Nanobody variants against a DUF4280 domain-containing protein

The target is a DUF4280 domain-containing protein: MPAVLTTGASIGCGHGGTVRLQPGQRTALVAGAAVLARGDLEGKPITNCGQTGPGFVPCTLVASVTGGASVTLRVGGRPALLATVTGLTNGNPPGVLTVLDPGQTSLSAT

The starting nanobody, numbered sequentially along its chain, is: EVQLVESGGGLVQPGRSLTLSCAASGFTFRYAAMGWYRQAPGKQRELVALIFDGIIYYADSVKGRFTISRDNAKNSIYLQMNSLRPEDTALYYCAKGDEDGIFDLLAEYAYWGQGTQVTVSS

Predicted structure:
């Protein structure tokens, strides 16, 4: 079962950049970090994207989240996000979200 | 009707152990996520431990000292609390998730028992 994502996770754009995570709630914690839920990634900044050069646009924001929401675990009515999260960035070509480190492994869900 | 009855609380000295029990009825027990929450005076209720479909979670403050377990034959969950500290003093609640196997970490109106008091003091 995939790990539940928290603000302690590392999520990359696929081009060397990382998403700056911010919690949507601060009460439900795992390993001292707030659980991420559906809606928490969209619009979040991406830093250090290495997609540069003529014809490229570096990733600066998470544009969409297309999968990886739990069907069994919720946080205030919103599905928790899992290490299977998928999504796209605003880069050109768009980056594909990749979970580099879920940040904890004690809580997993489907 | 869903009923959750906690027991096993008491007054103990620091460093001692207690076992809490929660007897459940009125639902198909084996399919529900179950958990222990606690609320100290003046604090928000916090999740202590969760057990669901092979998943076990502990809050960082109790990890390594507390153990949640489940007995489907007795429709019960337990919380073994070792190495108790004064900051573990709280009213401890058994909680049930929905019967469709969904558990909300922040549910304000999840099914709750009446609670059992644990007091740790010299």
């Amino acid at each position: 079962m995939p790990a539940v994502l928290t603000t302690g996770a590392s999520i990359g754009c696929g081009h060397g950049g990382t998403v700056r995570l911010q919690p949507g709630q601060r009460t439900a914690l795992v390993a001292g970090a707030a659980v991420l839920a559906r809606g928490d990634l969209e619009g979040k900044p991406i830093t250090n994207c290495g997609q540069t050069g003529p014809g490229f646009v570096p990733c600066t924001l998470v544009a969409s989240v297309t999968g990886g929401a739990s069907v069994t675990l919720r946080v205030g009515g919103r599905p928790a996000l899992l290490a299977t999260v998928t999504g796209l960035t605003n880069g050109n070509p768009p980056g594909v979200l990749t979970v580099l480190d879920p940040g904890q492994t004690s809580l997993s869900a489907t | 009707e869903v009923q959750l009855v906690e027991s096993g609380g008491g007054l103990v000295q620091p460093g001692r152990s207690l076992t809490l029990s929660c007897a459940a009825s009125g639902f198909t027990f084996r399919y529900a996520a179950m958990g222990w929450y606690r609320q100290a005076p003046g604090k928000q209720r916090e999740l202590v431990a969760l057990i669901f479909d092979g998943i076990i979670y502990y809050a960082d403050s109790v990890k390594g000292r507390f153990t949640i377990s489940r007995d489907n034959a007795k429709n019960s969950i337990y919380l073994q609390m070792n190495s108790l500290r004064p900051e573990d003093t709280a009213l401890y609640y058994c909680a049930k998730g929905d019967e469709d196997g969904i558990f909300d970490l922040l549910a304000e109106y999840a099914y709750w028992g009446q609670g059992t008091q644990v007091t740790v003091s010299s």

However plausible they look, all structures and binding outcomes here are computed predictions, not measurements.

Mutant 1. Gly97Ser adds a small polar side chain at the base of the binder's CDR3, where glycine has no lasting contact with the target. The mutant ranks about level with the starting design, which remains the current lead. Serine does not engage the target either, which probably explains the indifference.

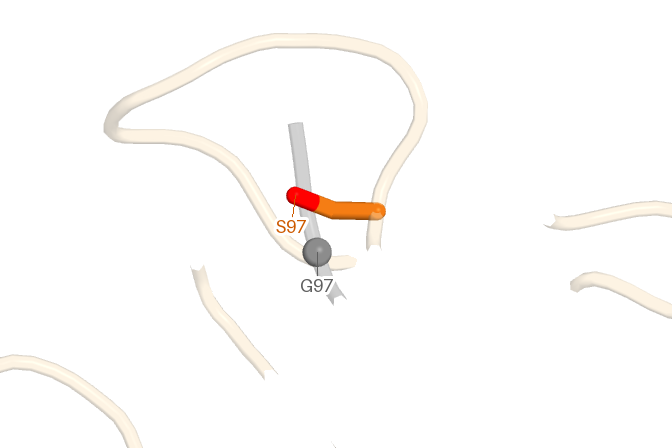
Gly97Ser has no target residue near enough to draw; close-ups show old side chains in gray, new ones in orange and target residues in blue. The close-ups each come from a single predicted structure, whose polar contacts are dashed; the text counts only contacts that most of the models share.

Mutant 2. Phe52Ala/Phe103Tyr/Leu106Pro alters CDR2 and CDR3. Phe52 rests against target Thr72, Phe103 pairs its backbone with target Thr72 and Arg74, and Leu106 covers target Gln25, Thr27, Ala28, Val75 and Gly76. The ranking hardly moves, and the lead stays. Tyr103 keeps the backbone bonds, Ala52 loses contact, and Pro106 only grazes target Thr27. Meanwhile, binder Gly54 gains hydrogen bonds to target Thr72 and Thr110, and binder Ile55 trades target Met1 for Thr72. Gains in CDR2 may offset losses in CDR3.

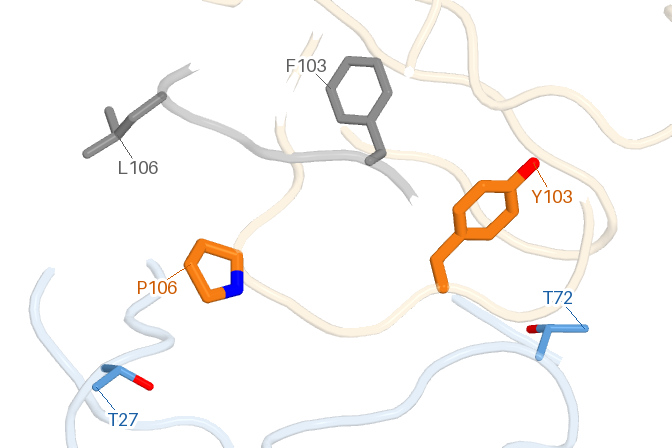
Leu106Pro and Phe103Tyr appear with target Thr27 and Thr72, the old binder overlaid on the new pose.

Mutant 3. In Tyr57Arg/Asp104Pro/Leu105Ile, the outgoing Tyr57 hydrogen-bonds to the backbone of target Leu29 and touches Val30 and Leu107. Binder Asp104 lies along target Arg74 to Gly76 and bonds to the Gly76 and Gly77 backbone. Binder Leu105 nestles among target Ala28, Val35 and Leu73, pairing its backbone with Arg74. This mutant ranks far worse, and no reliable complex is predicted. Proline cannot reproduce aspartate's side-chain hydrogen bonds, but any of the replacements could contribute.

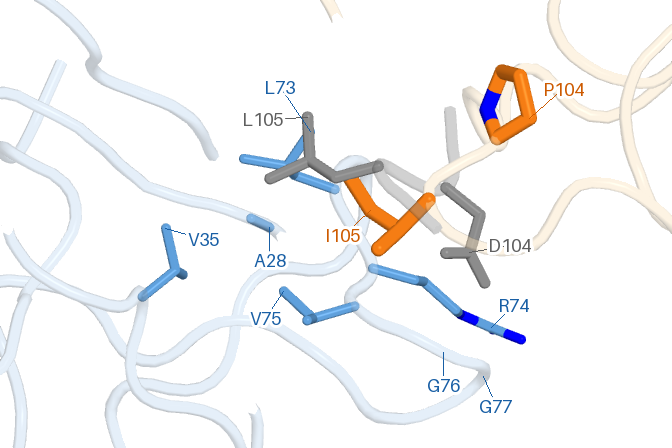
Leu105Ile and Asp104Pro are overlaid on the lead's pose, near target Ala28, Val35 and Leu73 to Gly77.

Mutant 4. Tyr31Asn/Ile55Val/Leu106Pro changes all three CDRs. Tyr31 has no stable target partner, Ile55 touches target Met1, and Leu106 spans the target loops around Ala28 and Gly76. The result ranks far worse, with no dependable placement on the target. Losing the leucine's broad contact is a plausible cause, though this combination does not isolate it.

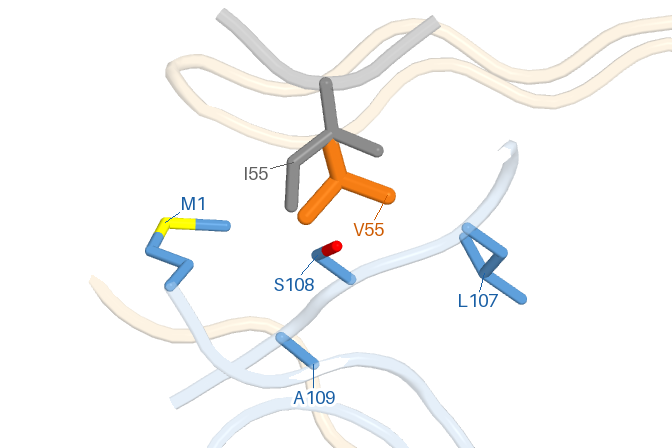
Ile55Val is overlaid on the lead's pose, beside target Met1, Leu107, Ser108 and Ala109.

Mutant 5. Tyr109Phe removes a hydroxyl from a CDR3 residue that makes no persistent target contact. Its rank is essentially unchanged, and the replacement is not kept. Phe109 also stays off the target. Elsewhere, binder Ile55 reaches target Ala109 and binder Phe103 reaches target Leu73, while binder Ile102 leaves target Thr72, apparently with little net effect.

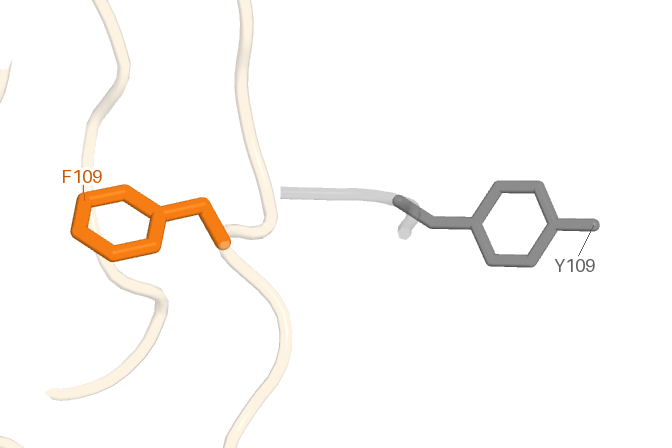
Tyr109Phe is shown with the old binder overlaid on the new pose and no target residue in drawing range.

Mutant 6. Gly101Ile/Ile102Trp enlarges two CDR3 neighbours. Gly101 just brushes target Thr72, while Ile102 leans on target Thr72 and Arg74. The pair ranks worse than the current lead, and its position on the target is uncertain. Added bulk may crowd the adjoining backbone pairing, or the loop may need glycine's flexibility.

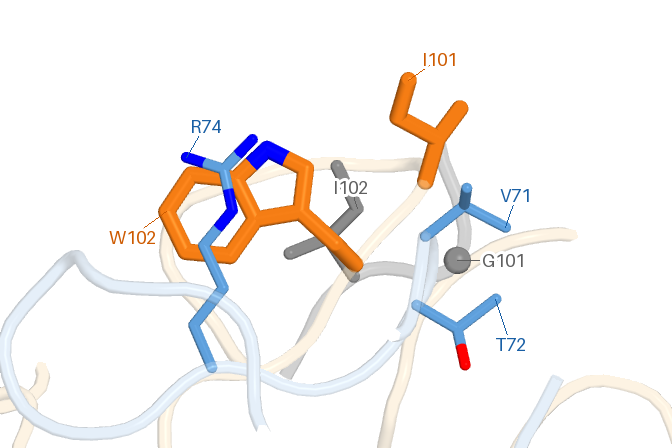
Gly101Ile and Ile102Trp appear with target Val71, Thr72 and Arg74.

Mutant 7. Leu106Pro, by itself, replaces the leucine that bridges target Gln25, Thr27 and Ala28 on one side and Val75 and Gly76 on the other. It ranks far worse and yields no trustworthy complex. Proline offers less reach and restricts the backbone, either of which could hurt. Mutant 2 tolerates the same replacement, so its other changes probably compensate, perhaps through the added CDR2 hydrogen bonds.

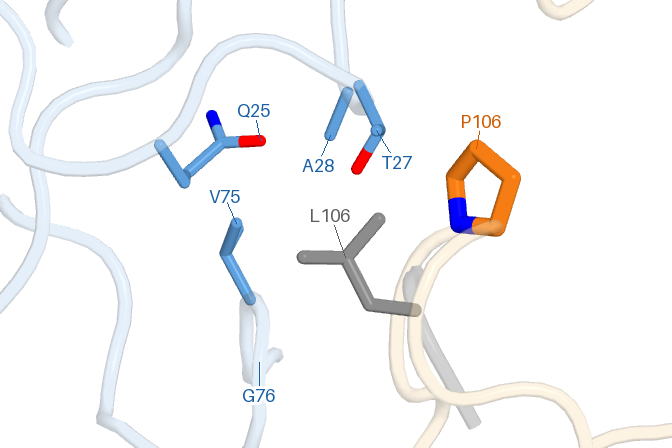
Leu106Pro appears with target Gln25, Thr27, Ala28, Val75 and Gly76.

Mutant 8. Gly101Ser/Leu105Glu replaces the glycine skimming target Thr72 and the leucine seated among target Ala28, Val35 and Leu73. Against the current lead it ranks far worse. No binding arrangement emerges clearly. Burying a carboxylate among nonpolar side chains is costly, making Glu105 the likelier cause, although serine may share the blame.

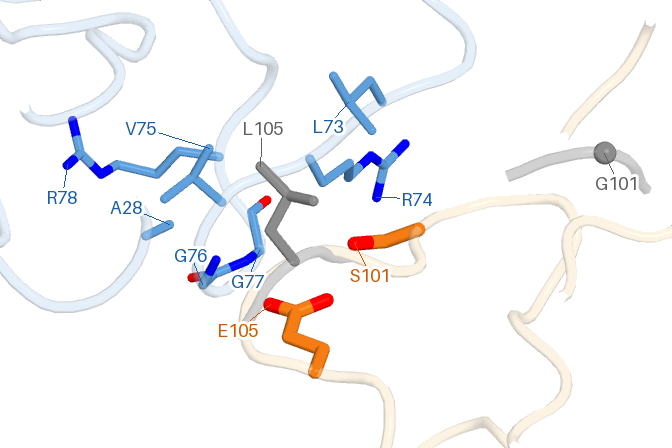
Gly101Ser and Leu105Glu are overlaid on the lead's pose, near target Ala28 and Leu73 to Arg78.

Mutant 9. Tyr57Leu/Phe103Tyr changes the tyrosine contacting target Leu29, Val30 and Leu107, and the phenylalanine paired with target Thr72 and Arg74. The mutant roughly ties with the lead and is set aside. Leu57 only brushes target Val30, while Tyr103 retains the backbone bonds and adds target Leu73. Binder Ile55 trades target Met1 for Leu107 and Ala109, and binder Ile102 loses target Thr72. Position 103 probably accepts either ring because its hydrogen bonds use the main chain.

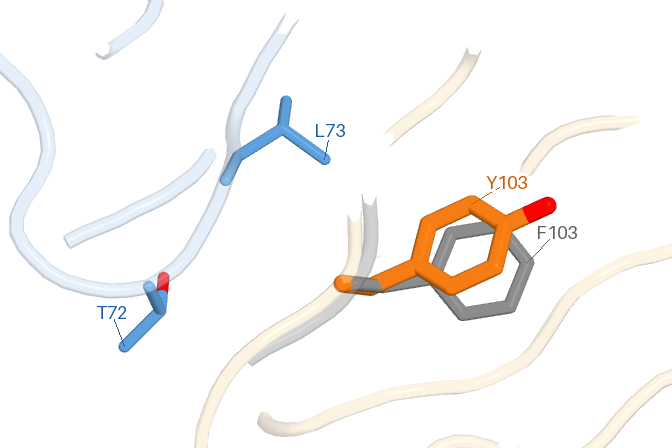
Phe103Tyr appears with target Thr72 and Leu73.

Mutant 10. Tyr57Trp/Ile102Leu/Leu105Lys replaces, respectively, the residues against target Leu29, Val30 and Leu107, against Thr72 and Arg74, and against Ala28, Val35 and Leu73. It ranks far worse, and the binder cannot be placed reliably. Together with mutant 8, this suggests that the nonpolar patch around binder position 105 disfavors either charge, though neither is tested alone.

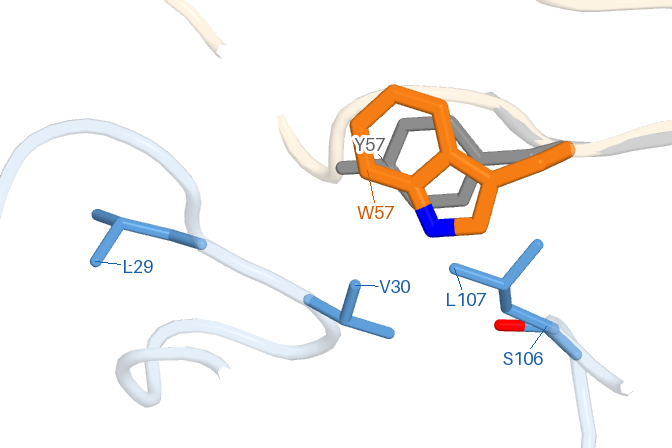
Tyr57Trp is overlaid on the lead's pose, beside target Leu29, Val30, Ser106 and Leu107.

Mutant 11. Tyr31Asn/Phe52Gly/Gly97Ser changes two residues without lasting target contacts, along with Phe52, which rests on target Thr72. This mutant ranks better and becomes the current lead, carrying all three replacements forward. None of the new residues holds the target. Instead, binder Gly54 gains hydrogen bonds to target Thr72 and Thr110, binder Ile55 moves from target Met1 to Thr72, and binder Ile102 releases that threonine. Mutant 2 shows the same CDR2 shift, so removing the ring at 52 may let the loop settle closer, but its contribution is not isolated.

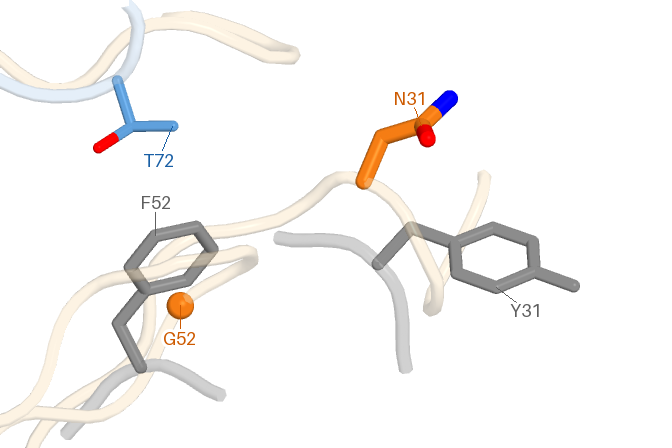
Phe52Gly and Tyr31Asn appear with target Thr72.

Mutant 12. Tyr57Arg/Ile102Pro acts on a lead in which Tyr57 touches target Ser106 and Leu107, and Ile102 touches target Arg74. Ranking better, it takes over as the current lead with both replacements. Arg57 stays against target Leu107 and hydrogen-bonds to the Leu29 backbone, while Pro102 keeps the contact with target Arg74. Arginine's long hydrogen-bond-donating side chain seems suited to reaching a backbone carbonyl, and proline may steady CDR3.

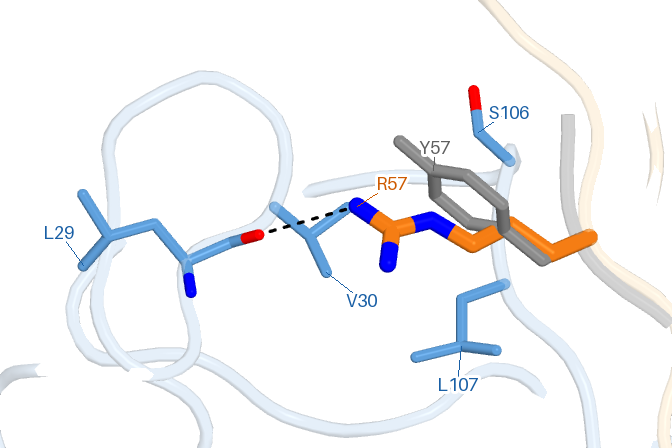
Tyr57Arg appears with target Leu29, Val30, Ser106 and Leu107.

Mutant 13. Arg57Met/Leu105Phe replaces the arginine bonded to target Leu29 and the leucine now surrounded by target Ala28, Val35, Leu73, Val75 and Leu107. The combination ranks worse. Met57 touches target Val30 and Leu107 but lacks the hydrogen bond. Phe105 keeps its backbone pairing and meets target Ala28, Val30 and Leu107, losing Val35, Leu73 and Val75. Both the missing bond and a poorly fitting ring could matter.

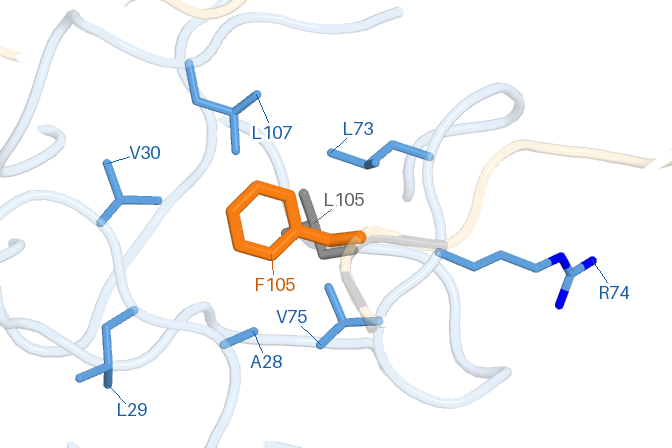
Leu105Phe appears with target Ala28 to Val30, Leu73 to Val75, and Leu107.

Mutant 14. Asp104Ala/Leu105Phe changes that same leucine and the aspartate bonded to the backbone of target Gly76 and Gly77. This one ranks far worse, leaving no credible complex to inspect. Alanine cannot make side-chain hydrogen bonds, and the steeper fall than in mutant 13, which shares Phe105, hints that Asp104 is important.

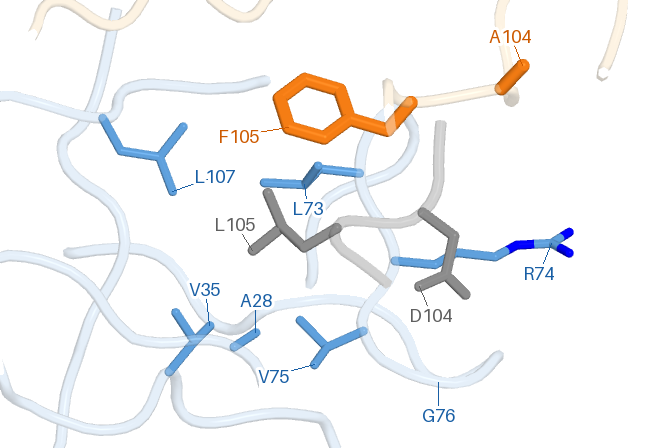
Asp104Ala and Leu105Phe are overlaid on the lead's pose, near target Ala28, Val35, Leu73 to Gly76, and Leu107.

Mutant 15. Arg57Tyr returns tyrosine to the position where arginine bonds to target Leu29 and touches Leu107. The reversion ranks worse. Tyr57 lies against target Ser106 and Leu107 without the Leu29 bond, although binder Tyr58 gains a backbone hydrogen bond to target Ser106. This single replacement shows that arginine is preferred in this lead, probably for its reach to the target backbone.

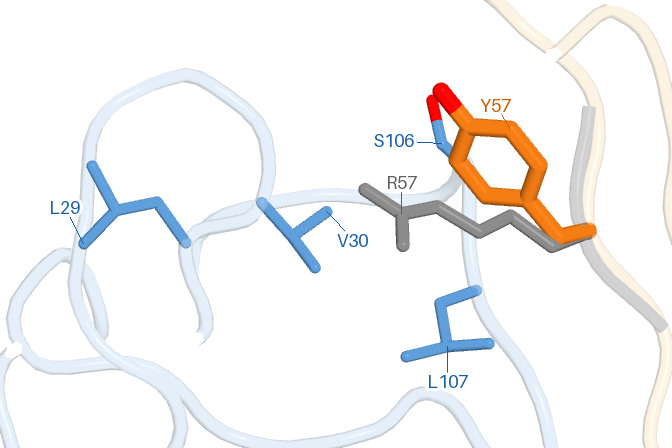
Arg57Tyr appears with target Leu29, Val30, Ser106 and Leu107.

Mutant 16. Tyr109Phe is now made in the current lead, where Tyr109 still has no stable target partner. It ranks better and is carried forward as the new lead. Phe109 makes no lasting contact either, so the contacts do not explain the gain. Comparison with mutant 5 shows that a replacement's predicted effect can depend on the surrounding sequence.

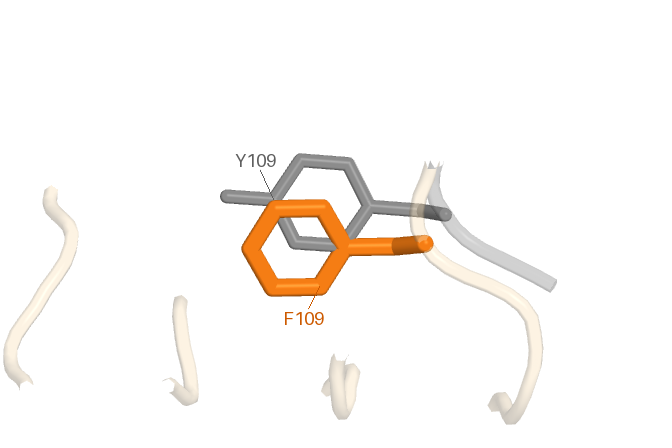
Tyr109Phe is shown with no target residue near enough to draw.

Mutant 17. Asp104Asn puts a neutral amide in place of the carboxylate that lies along target Arg74 to Gly76 and bonds to Gly76 and Gly77. The mutant ranks worse. Asn104 holds only target Gly76, and binder Leu105 loses target Val75, though binder Phe103 gains target Leu73. Aspartate's two acceptor oxygens probably suit this turn's backbone NH groups better, and its charge may complement target Arg74.

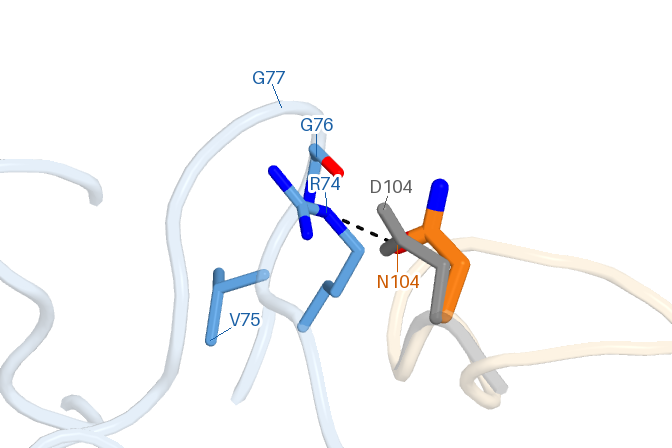
Asp104Asn appears with target Arg74, Val75, Gly76 and Gly77.

Mutant 18. In Asp53Gln/Ile56Val/Leu105Arg, the outgoing Asp53 grazes target Thr72, Ile56 touches target Met1 and pairs its backbone with target Ser108, and Leu105 fills the nonpolar patch. The trio ranks far worse, with no convincing bound arrangement. A charge at 105 is again the likeliest cause, although the CDR2 replacements cannot be excluded.

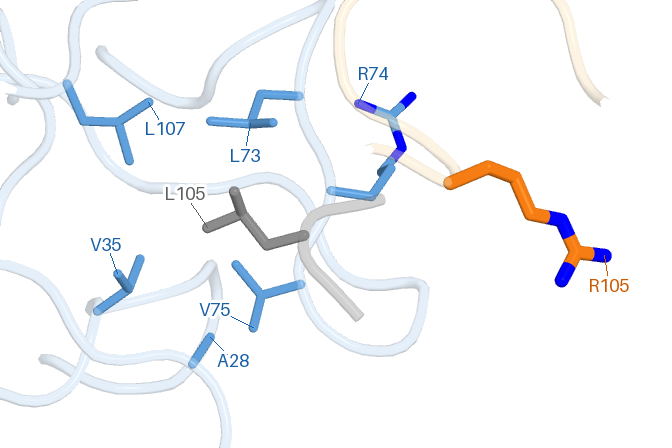
Leu105Arg is overlaid on the lead's pose, near target Ala28, Val35, Leu73 to Val75, and Leu107.

The best design overall is mutant 16, which carries Tyr31Asn/Phe52Gly/Tyr57Arg/Gly97Ser/Ile102Pro/Tyr109Phe. It ranks far better than the start, and its interface is predicted with confidence.

Its sequence is: EVQLVESGGGLVQPGRSLTLSCAASGFTFRNAAMGWYRQAPGKQRELVALIGDGIIRYADSVKGRFTISRDNAKNSIYLQMNSLRPEDTALYYCAKSDEDGPFDLLAEFAYWGQGTQVTVSS

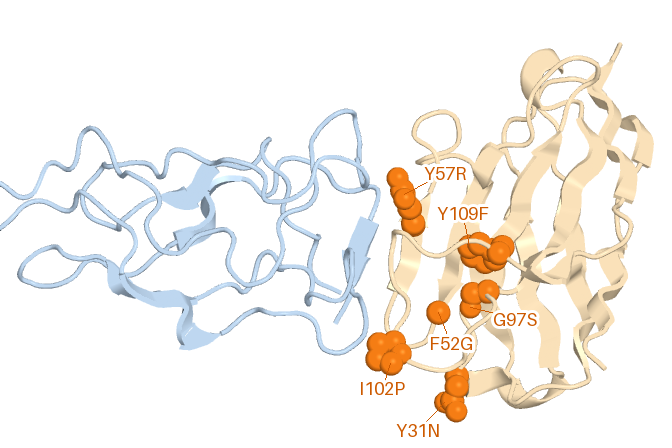
The final complex shows the target in pale blue and the binder in pale orange, with side chains that differ from the start as orange spheres.

The predictions favor a binder whose CDR3 pairs its backbone with target Thr72 and Arg74 through positions 103 and 105. Position 103 accepts phenylalanine or tyrosine, and proline fits at 102. Aspartate is preferred at 104, facing target Gly76 and Gly77. Leucine suits 105, amid target Ala28, Val35, Leu73, Val75 and Leu107, and another leucine at 106 bridges target Thr27, Ala28 and Gly76.

They also favor a second stretch of backbone pairing, from binder Gly54, Ile56 and Tyr58 to target Thr110, Ser108 and Ser106, apparently helped by a small residue at 52. Binder Ile55 supplies nonpolar contact with target Thr72 and Leu73, arginine at 57 reaches target Leu29, and framework Asp60 and Lys63 meet target Ser106. Phenylalanine at 109 helps in the later lead, for unclear reasons.

The modelled results argue against removing the carboxylate at 104 or introducing proline at 106 alone. Less directly, because the evidence comes from combined replacements, they disfavor charged or aromatic side chains at 105 and added bulk across 101 and 102.